Mutations in a minibinder against a Nitrososphaerota cupin

The target, a cupin type-1 domain-containing protein from Nitrososphaerota: MDFLDNLKKTNILSSPVKKVKKNYFTGPIKIQEISTITRPNEHDMYHVKFLKSSRTKLHYHSGAQLLIVTKGTGSLILYKKKDHTASKFQIKITKTINLKNGDVSYIPAKTLHTHGAVKNEKIFSHIAINFYPNKNNAVKTVWFESDLKSNLFHKIS

The starting design, a 66-residue minibinder: DDEEDTTLTPADERRIRELERQMAPVKGRIRAARGRGGTPDQADLDELQELTTDLYIAAAPRQPSV

A model of the two together, with the target as the first chain:
């Protein structure tokens, strides 16, 4: 059998929904798997829906990422560490990029950011394409959350 | 119900040890500058931040990104 006869497609609107670890997000989201079906060698790909004005928590990826907006209004916010100890730090916003349907935004590897729906947006959705940092390494993501008492950010285990 | 892959490979463990080895002298210079009541060199602070970023990546589980 020719390996080209095994090429597969999927639809971003109907692809399987995967279970989501809730502590990385501020509210409900749905993630549909794309690249687990199409099986590319160079990236992971997802269709992501942020419900009820939900957003990601603070994070960065080992590889670069593209966001392609498919519905609604959101924002991408970039940050820099401002004051830190060995394990905790403060942040400052360095850029806010508004996102609307059809927009494409590129996030370089190791860039500290959040993204998701704007206030009062019921549904914001986008495709995420996460590029592998090199041919042999899957994408890794490092997540942070603030301590309610100190407003310092620390890594989520 | 957790879909994370939390297993570190031997390559990940070697990378972590290498990064920690590189971080030790940088941390030492920062500590010494502060011990003298001074401000650490910005280059050392930047290097520590870069090494920490890579250390956290090496130690991170695999999980979906959004």
């Amino acid at each position: 059998m020719d390996f080209l006869d095994n090429l597969k497609k999927t639809n971003i609107l109907s692809s399987p929904v995967k279970k989501v670890k809730k502590n990385y997000f501020t509210g409900p989201i749905k993630i549909q798997e794309i690249s687990t079906i199409t099986r590319p060698n160079e990236h992971d790909m997802y269709h992501v829906k942020f419900l009820k004005s939900s957003r990601t928590k603070l994070h960065y990826h080992s590889g670069a990422q593209l966001l392609i907006v498919t519905k609604g209004t959101g924002s991408l916010i970039l940050y820099k560490k401002k004051d830190h100890t060995a394990s905790k730090f403060q942040i400052k916003i360095t850029k806010t990029i508004n996102l609307k349907n059809g927009d494409v935004s590129y996030i370089p590897a190791k860039t500290l950011h959040t993204h998701g729906a704007v206030k009062n947006e019921k549904i914001f959705s986008h495709i995420a394409i996460n590029f592998y940092p090199n041919k042999n390494n899957a994408v890794k993501t490092v997540w942070f959350e603030s301590d309610l008492k100190s407003n310092l950010f620390h890594k989520i285990s | 119900d957790d879909e994370e892959d939390t297993t570190l490979t031997p390559a990940d463990e070697r990378r972590i040890r290498e990064l920690e080895r590189q971080m030790a002298p940088v941390k030492g210079r920062i500590r010494a500058a502060r011990g003298r009541g001074g401000t650490p060199d910005q280059a050392d602070l930047d290097e520590l931040q870069e090494l920490t970023t890579d250390l956290y990546i090496a130690a991170a589980p695999r999980q979906p990104s959004v």

The site mixes lysines with aromatic and aliphatic side chains. The binder's second helix lies against target Tyr60, Lys110 and Lys140, and its C-terminal tail reaches target Phe25, Ile31 and Val48. Nothing was assayed; all structures and effects on binding are computed. Below, mutated residues belong to the binder and their contact partners to the target.

The first candidate carries D54Y, Q63M and P64F. Helical Asp54 forms a salt bridge with target Lys110; in the tail, Gln63 hydrogen-bonds to Tyr24 and Pro64 touches Tyr46. With the starting design as the baseline, the mutations lower predicted affinity. Phe64 adds contact with Lys18, but Tyr54 and Met63 merely rest against their partners. Losing two polar interactions may outweigh the added packing.

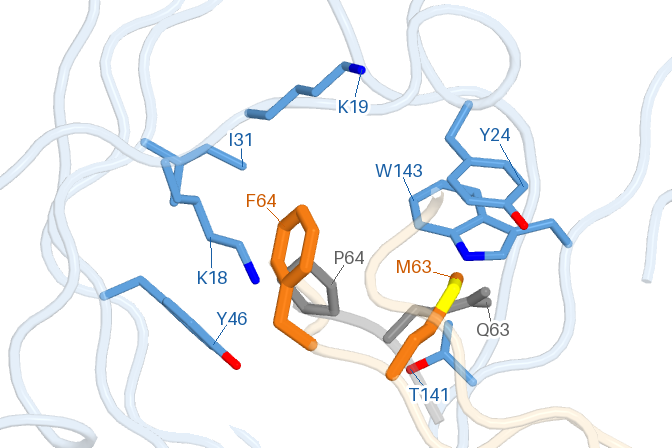
P64F and Q63M near target Lys18, Tyr24 and Tyr46, with old side chains gray, new ones orange and target residues blue. Here and below, any dashes link polar atoms that lie close in one sampled model; the text counts only contacts that most of the models share.

Next come E3W, Q49Y and I57W. Glu3, near the N-terminus, touches target Lys19; on the second helix, Gln49 grazes Lys81 and His84, and Ile57 sits among Tyr60, Ser62, Lys110 and Lys140. The predicted outcome is a greatly destabilized complex. The binder cannot be placed reliably. Tryptophan may be too large for position 57, though no mutation is isolated.

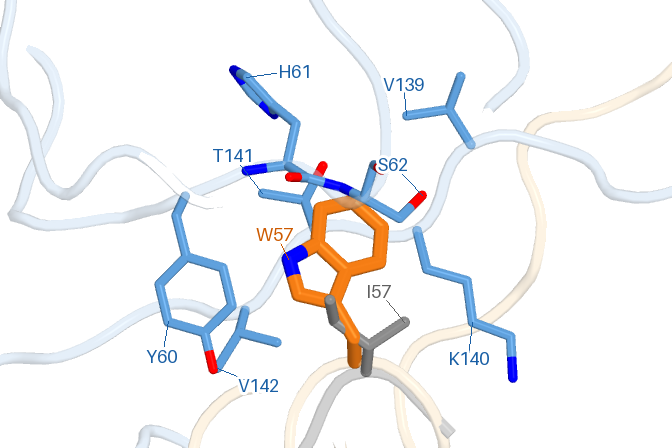
I57W, overlaid on the earlier pose, near target Tyr60, Ser62 and Lys140.

E4A, D54S and A60N alter Glu4, which pairs with target Lys21 and hydrogen-bonds to Tyr24; Asp54, the partner of Lys110; and Ala60, whose backbone bonds to Lys140. Against the starting design, this candidate likely loses on binding by a wide margin. Its position on the target is uncertain, but removing two acids that face lysines is a plausible cause.

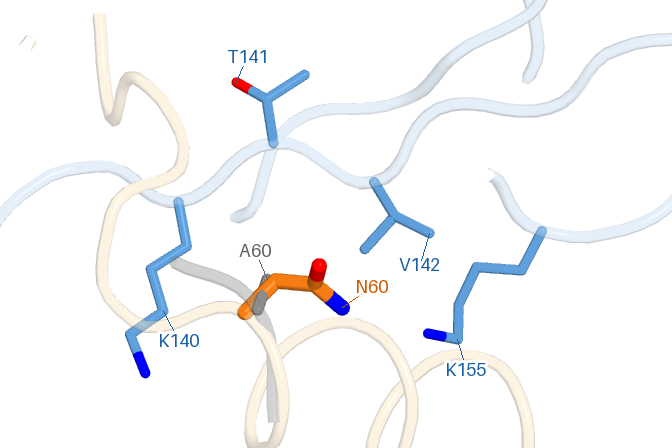
A60N, overlaid on the earlier pose, near target Lys140 and Thr141.

T53Y, I57L and R62K change Thr53, which touches target Tyr60 and Lys110, the neighboring Ile57, and Arg62, which skims Val139. When they are introduced, the modelled complex is weaker. Tyr53 keeps its partners, Leu57 adds Val142 and a backbone bond to Lys140, and Lys62 stays peripheral. Binder Pro64 leaves target Tyr46, but the contacts offer no clear explanation.

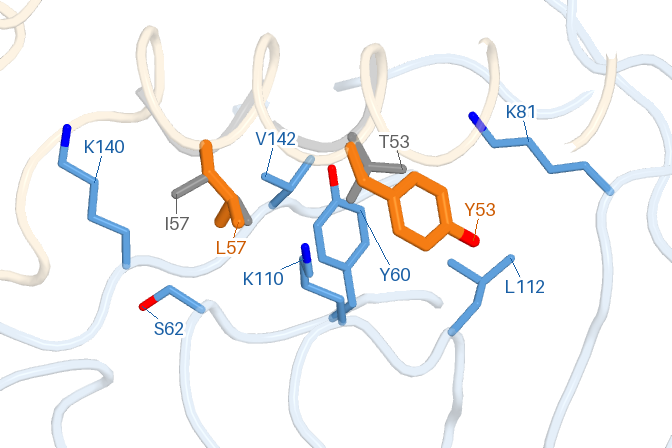
I57L and T53Y near target Tyr60, Lys110 and Val142.

Q49D, P64N and V66Y replace Gln49, loosely beside target Lys81; Pro64, against Tyr46; and the terminal Val66, against Phe25, Ile31 and Val48. This variant's predicted engagement with the target intensifies, and all three are carried forward. Asp49 forms a salt bridge with Lys81, while Tyr66 meets Lys18, Tyr24, Phe25 and Ile31. Asn64 bonds to the backbone of Thr141 and, through its own backbone, to Trp143. Proline has neither a polar side chain nor a backbone NH, so asparagine may anchor the tail better, although the credit cannot be divided.

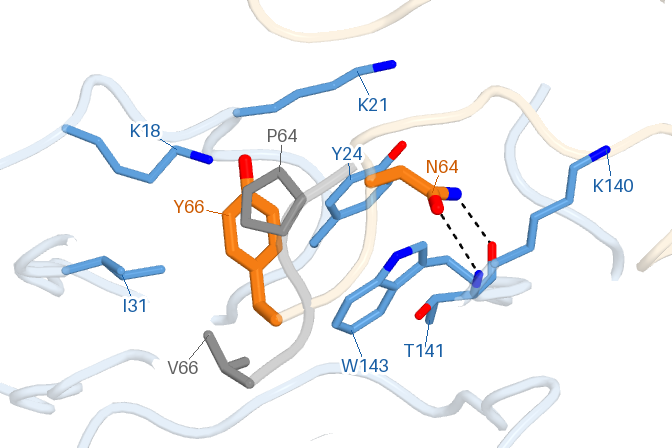
V66Y and P64N near target Tyr24, Ile31, Thr141 and Trp143.

D12N, L48F and Y66K act on Asp12, paired with target Lys140 from the first helix; Leu48, which has no stable partner; and the well-packed Tyr66. Relative to the best design so far, they sharply lower predicted affinity. The binder shifts, Asn12 loses the salt bridge and Lys66 finds no lasting contact, though Phe48 reaches His84 and Ala86. A positive charge probably suits the hydrophobic patch poorly.

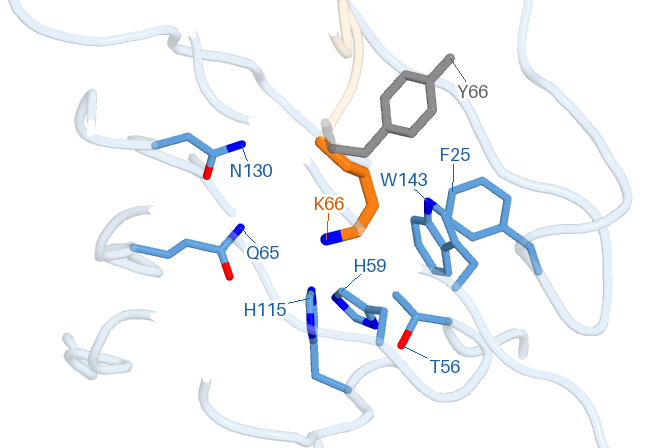
Y66K near target Phe25, Gln65 and Asn130.

Another candidate combines L48F, Y56L and P61D. Leu48 is free, helical Tyr56 lies against target Val142, Phe144 and Lys155, and Pro61 brushes Lys140. The computed outcome is a less stable complex. Phe48 gains His84, Thr85 and Ala86, Leu56 loses Lys155, and Asp61 only grazes Lys21. Replacing proline may loosen the start of the tail.

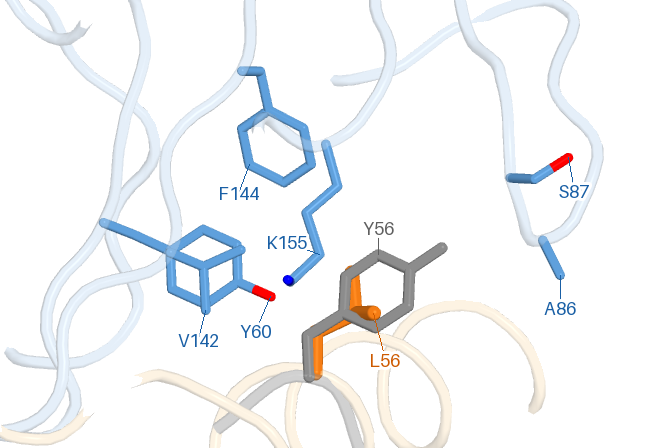
Y56L near target Val142, Phe144 and Lys155.

D49Y, Y56G and Y66V replace Asp49, paired with target Lys81; Tyr56, against Val142, Phe144 and Lys155; and Tyr66, on the hydrophobic patch. Against the best design so far, this candidate is predicted to win on binding, and all three are kept. Tyr49 rests on His84, and Gly56 makes almost no contact. The restored Val66 fits against Phe25, Ile31 and Val48, with backbone bonds to Gln65 and Asn130. Less bulk at 56 and 66 may let helix and tail settle better, offsetting the lost salt bridge.

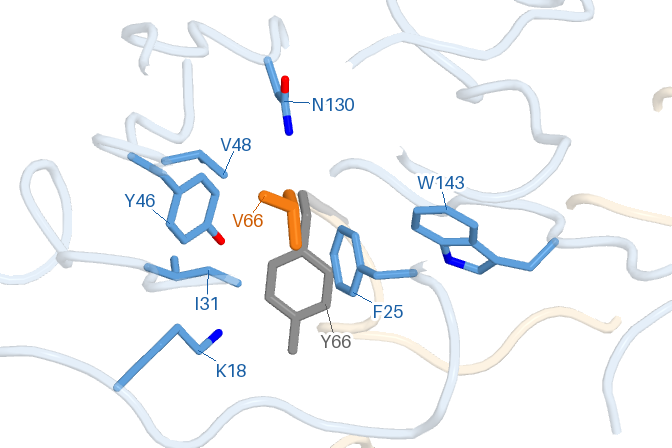
Y66V near target Phe25, Ile31, Val48 and Asn130.

G56L, Q63R and N64Q change the nearly free Gly56, the now unpartnered Gln63, and Asn64, bonded to target Thr141 and Trp143. With them, the modelled complex is much weaker. Leu56 reaches Val142, Phe144 and Lys155, and Arg63 skims Lys18 and Val139. Gln64 trades both bonds for contact with Tyr24, and binder Val66 loses target Asn130. One extra methylene may put the amide out of register.

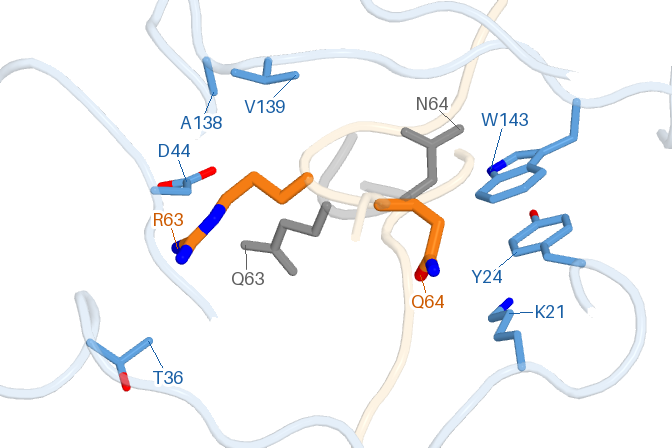
N64Q and Q63R near target Tyr24, Val139 and Trp143.

L48H, T53F and G56L enlarge three helical residues: Leu48, now touching target Thr85; Thr53, on Tyr60 and Lys110; and Gly56. Predicted engagement fades markedly. His48 adds His84, Phe53 keeps its partners and Leu56 again packs, but binder Val66 loses target Val48. A bulkier helix face may disturb the seating of the tail.

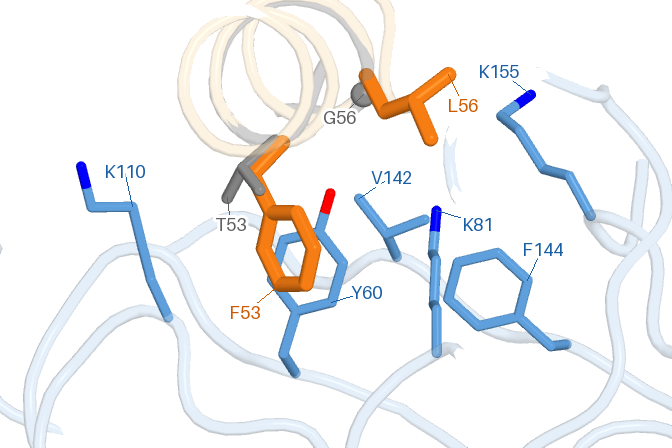
T53F and G56L near target Tyr60, Lys110 and Phe144.

E4Y, T53D and N64L alter Glu4, bonded to target Tyr24; Thr53, bonded through its backbone to Tyr60; and Asn64, held at Thr141 and Trp143. From the current baseline, they greatly lower predicted affinity. Tyr4 touches Lys21, Asp53 pairs with Lys81, and Leu64 turns to Ile31 and Tyr46. Binder Arg34 and Leu45 lose their bonds to the target's Asp83–Thr85 loop. The new contacts apparently cannot replace the lost polar anchors.

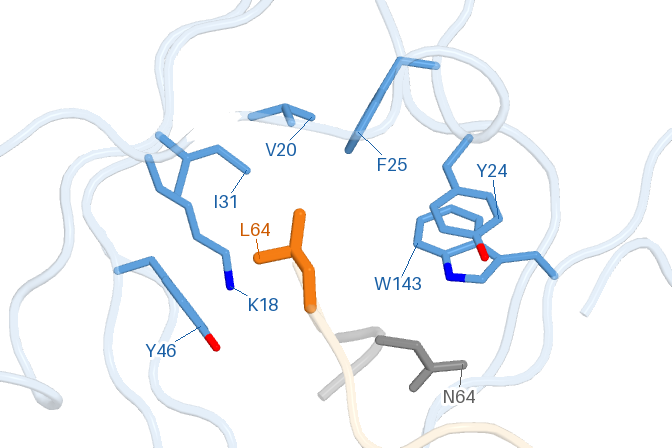
N64L near target Ile31, Tyr46 and Trp143.

E4L, T52V and D54W replace Glu4, on target Tyr24; Thr52, barely reaching Tyr60 and Lys81; and Asp54, paired with Lys110. The expected outcome is strong destabilization. Leu4 disengages, Val52 remains marginal and Trp54 only leans on Lys110. Binder Glu50 takes over the salt bridge, which seems not to compensate for the two missing acids.

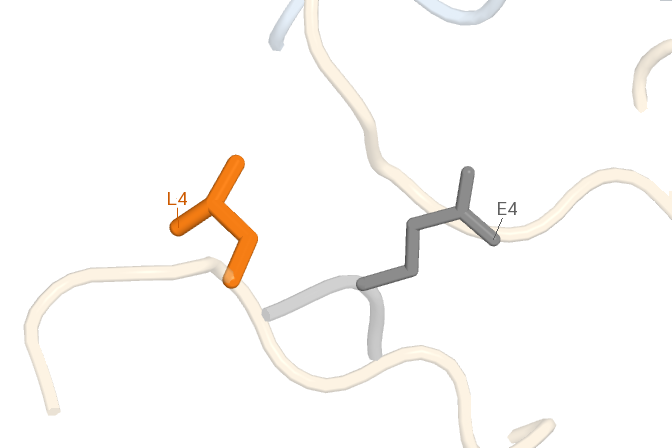
E4L, with the old binder overlaid on the new pose and no target residue near enough to draw.

R34M, Q63M and S65D change Arg34, which links the first helix to target Asp83 and Thr85; the free Gln63; and Ser65, which touches Val139 and bonds to Thr141. Against the best design so far, this candidate likely loses on binding. Neither methionine finds a partner. Asp65 adds bonds to His61 and Asn130 but lies near Asp44, so repulsion and the lost Arg34 salt bridge may both contribute.

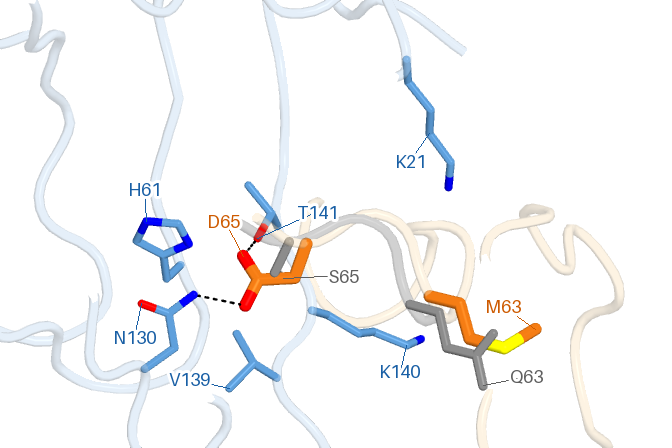
S65D and Q63M near target His61, Asn130 and Thr141.

E4K, D54E and V66A act on Glu4 at target Tyr24, Asp54 at Lys110 and Val66 on the hydrophobic patch. When they are introduced, the predicted complex is far weaker. Glu54 preserves the salt bridge, but Lys4 faces the like-charged Lys21, Ala66 disengages and binder Asn64 loses its bonds. Alanine is probably too small to hold the tail down.

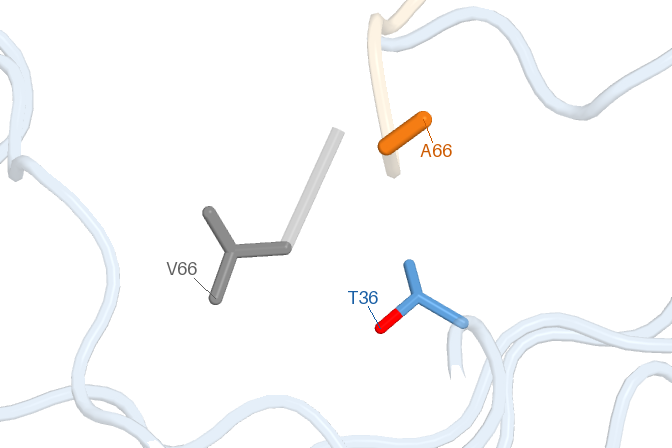
V66A, with the old binder overlaid on the new pose, near target Thr36.

L45A, I57A and N64S shrink Leu45, whose backbone bonds to target His84; Ile57, against Tyr60, Ser62, Lys110 and Lys140; and Asn64, at Thr141 and Trp143. Modelled engagement falls steeply. Ala45 hardly reaches His84, Ala57 retains only Ser62, and Ser64 bonds through its backbone to Lys18 instead. Helix and tail both appear to lose their grip.

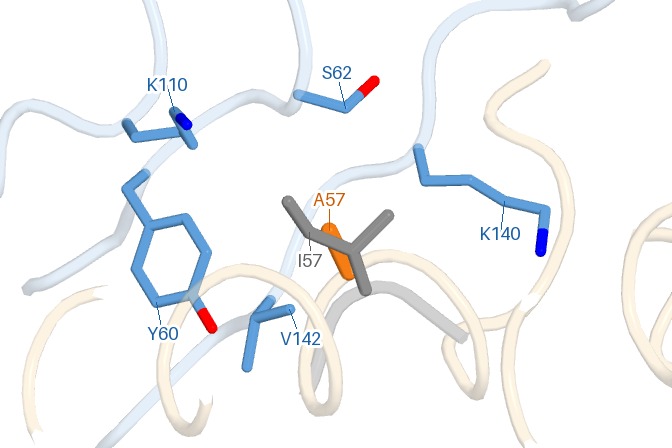
I57A near target Tyr60, Ser62, Lys110 and Lys140.

L45M, T52V and N64H replace Leu45 at target His84, the marginal Thr52, and Asn64 at Thr141 and Trp143. Compared with the best design so far, they lower predicted affinity. Met45 adds packing on His84 and Thr85, Val52 changes little, and His64 has no persistent partner. Loss of the asparagine's bonds again seems the likeliest cause.

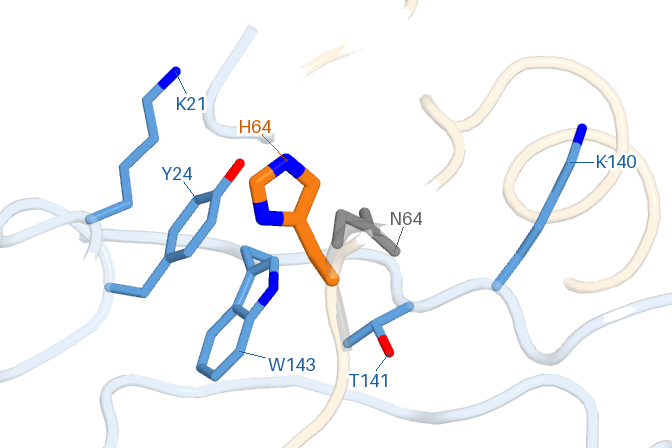
N64H near target Thr141 and Trp143.

E3S, I30A and A58Y alter Glu3, which grazes target Lys21; Ile30, on Thr85 from the first helix; and Ala58, whose backbone bonds to Lys140. The predicted outcome is a much less stable complex. Ser3 and Ala30 make little or no contact, while Tyr58 keeps its bond. Binder Asn64 loses target Trp143 and Ser65 loses Val139, suggesting that the tail is disturbed indirectly.

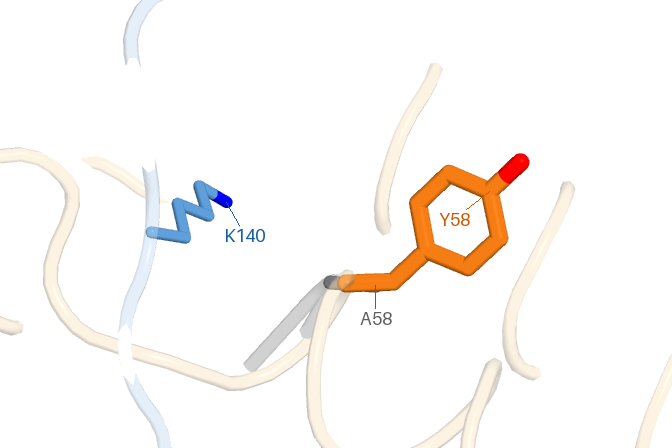
A58Y near target Lys140.

The best design overall differs from the start by Q49Y, Y56G and P64N, and is predicted to bind far better, with a confidently modelled interface: DDEEDTTLTPADERRIRELERQMAPVKGRIRAARGRGGTPDQADLDELYELTTDLGIAAAPRQNSV

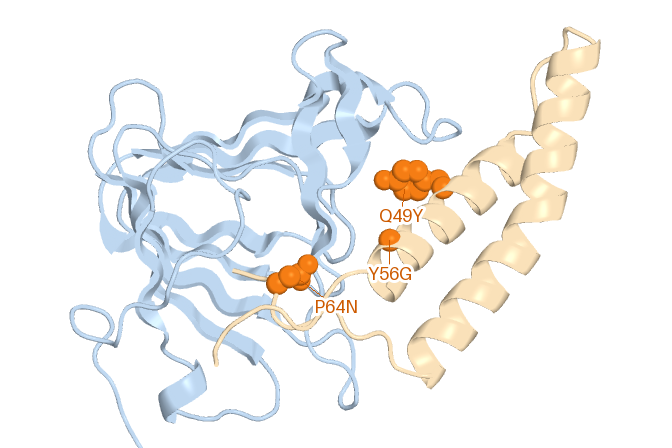
The final complex, with the target pale blue, the binder pale orange and side chains that differ from the start as orange spheres.

Because mutations always came in groups, the preferences at single positions are inferences. In the binder's tail, the predictions favor Asn64 bonded to target Thr141 and Trp143, Ser65 beside it, and a hydrophobic residue such as Val66 on target Phe25 and Ile31. On the second helix, they favor compact Thr53 and branched Ile57 against target Tyr60 and Lys110, and they accommodate Tyr49 and Gly56. Around this core, they favor binder Asp12 and Asp54 opposite target Lys140 and Lys110, Glu4 at target Tyr24, and Arg34 at target Asp83.

The predictions disfavor replacing Asn64, putting lysine or alanine at 66, greatly enlarging or shrinking residue 57, adding aromatic bulk at 53, and trading the acids for hydrophobic side chains. Extra packing at 48 or 56 never accompanies a predicted gain, so keeping the polar anchors and the tail in place appears to matter more than adding contacts.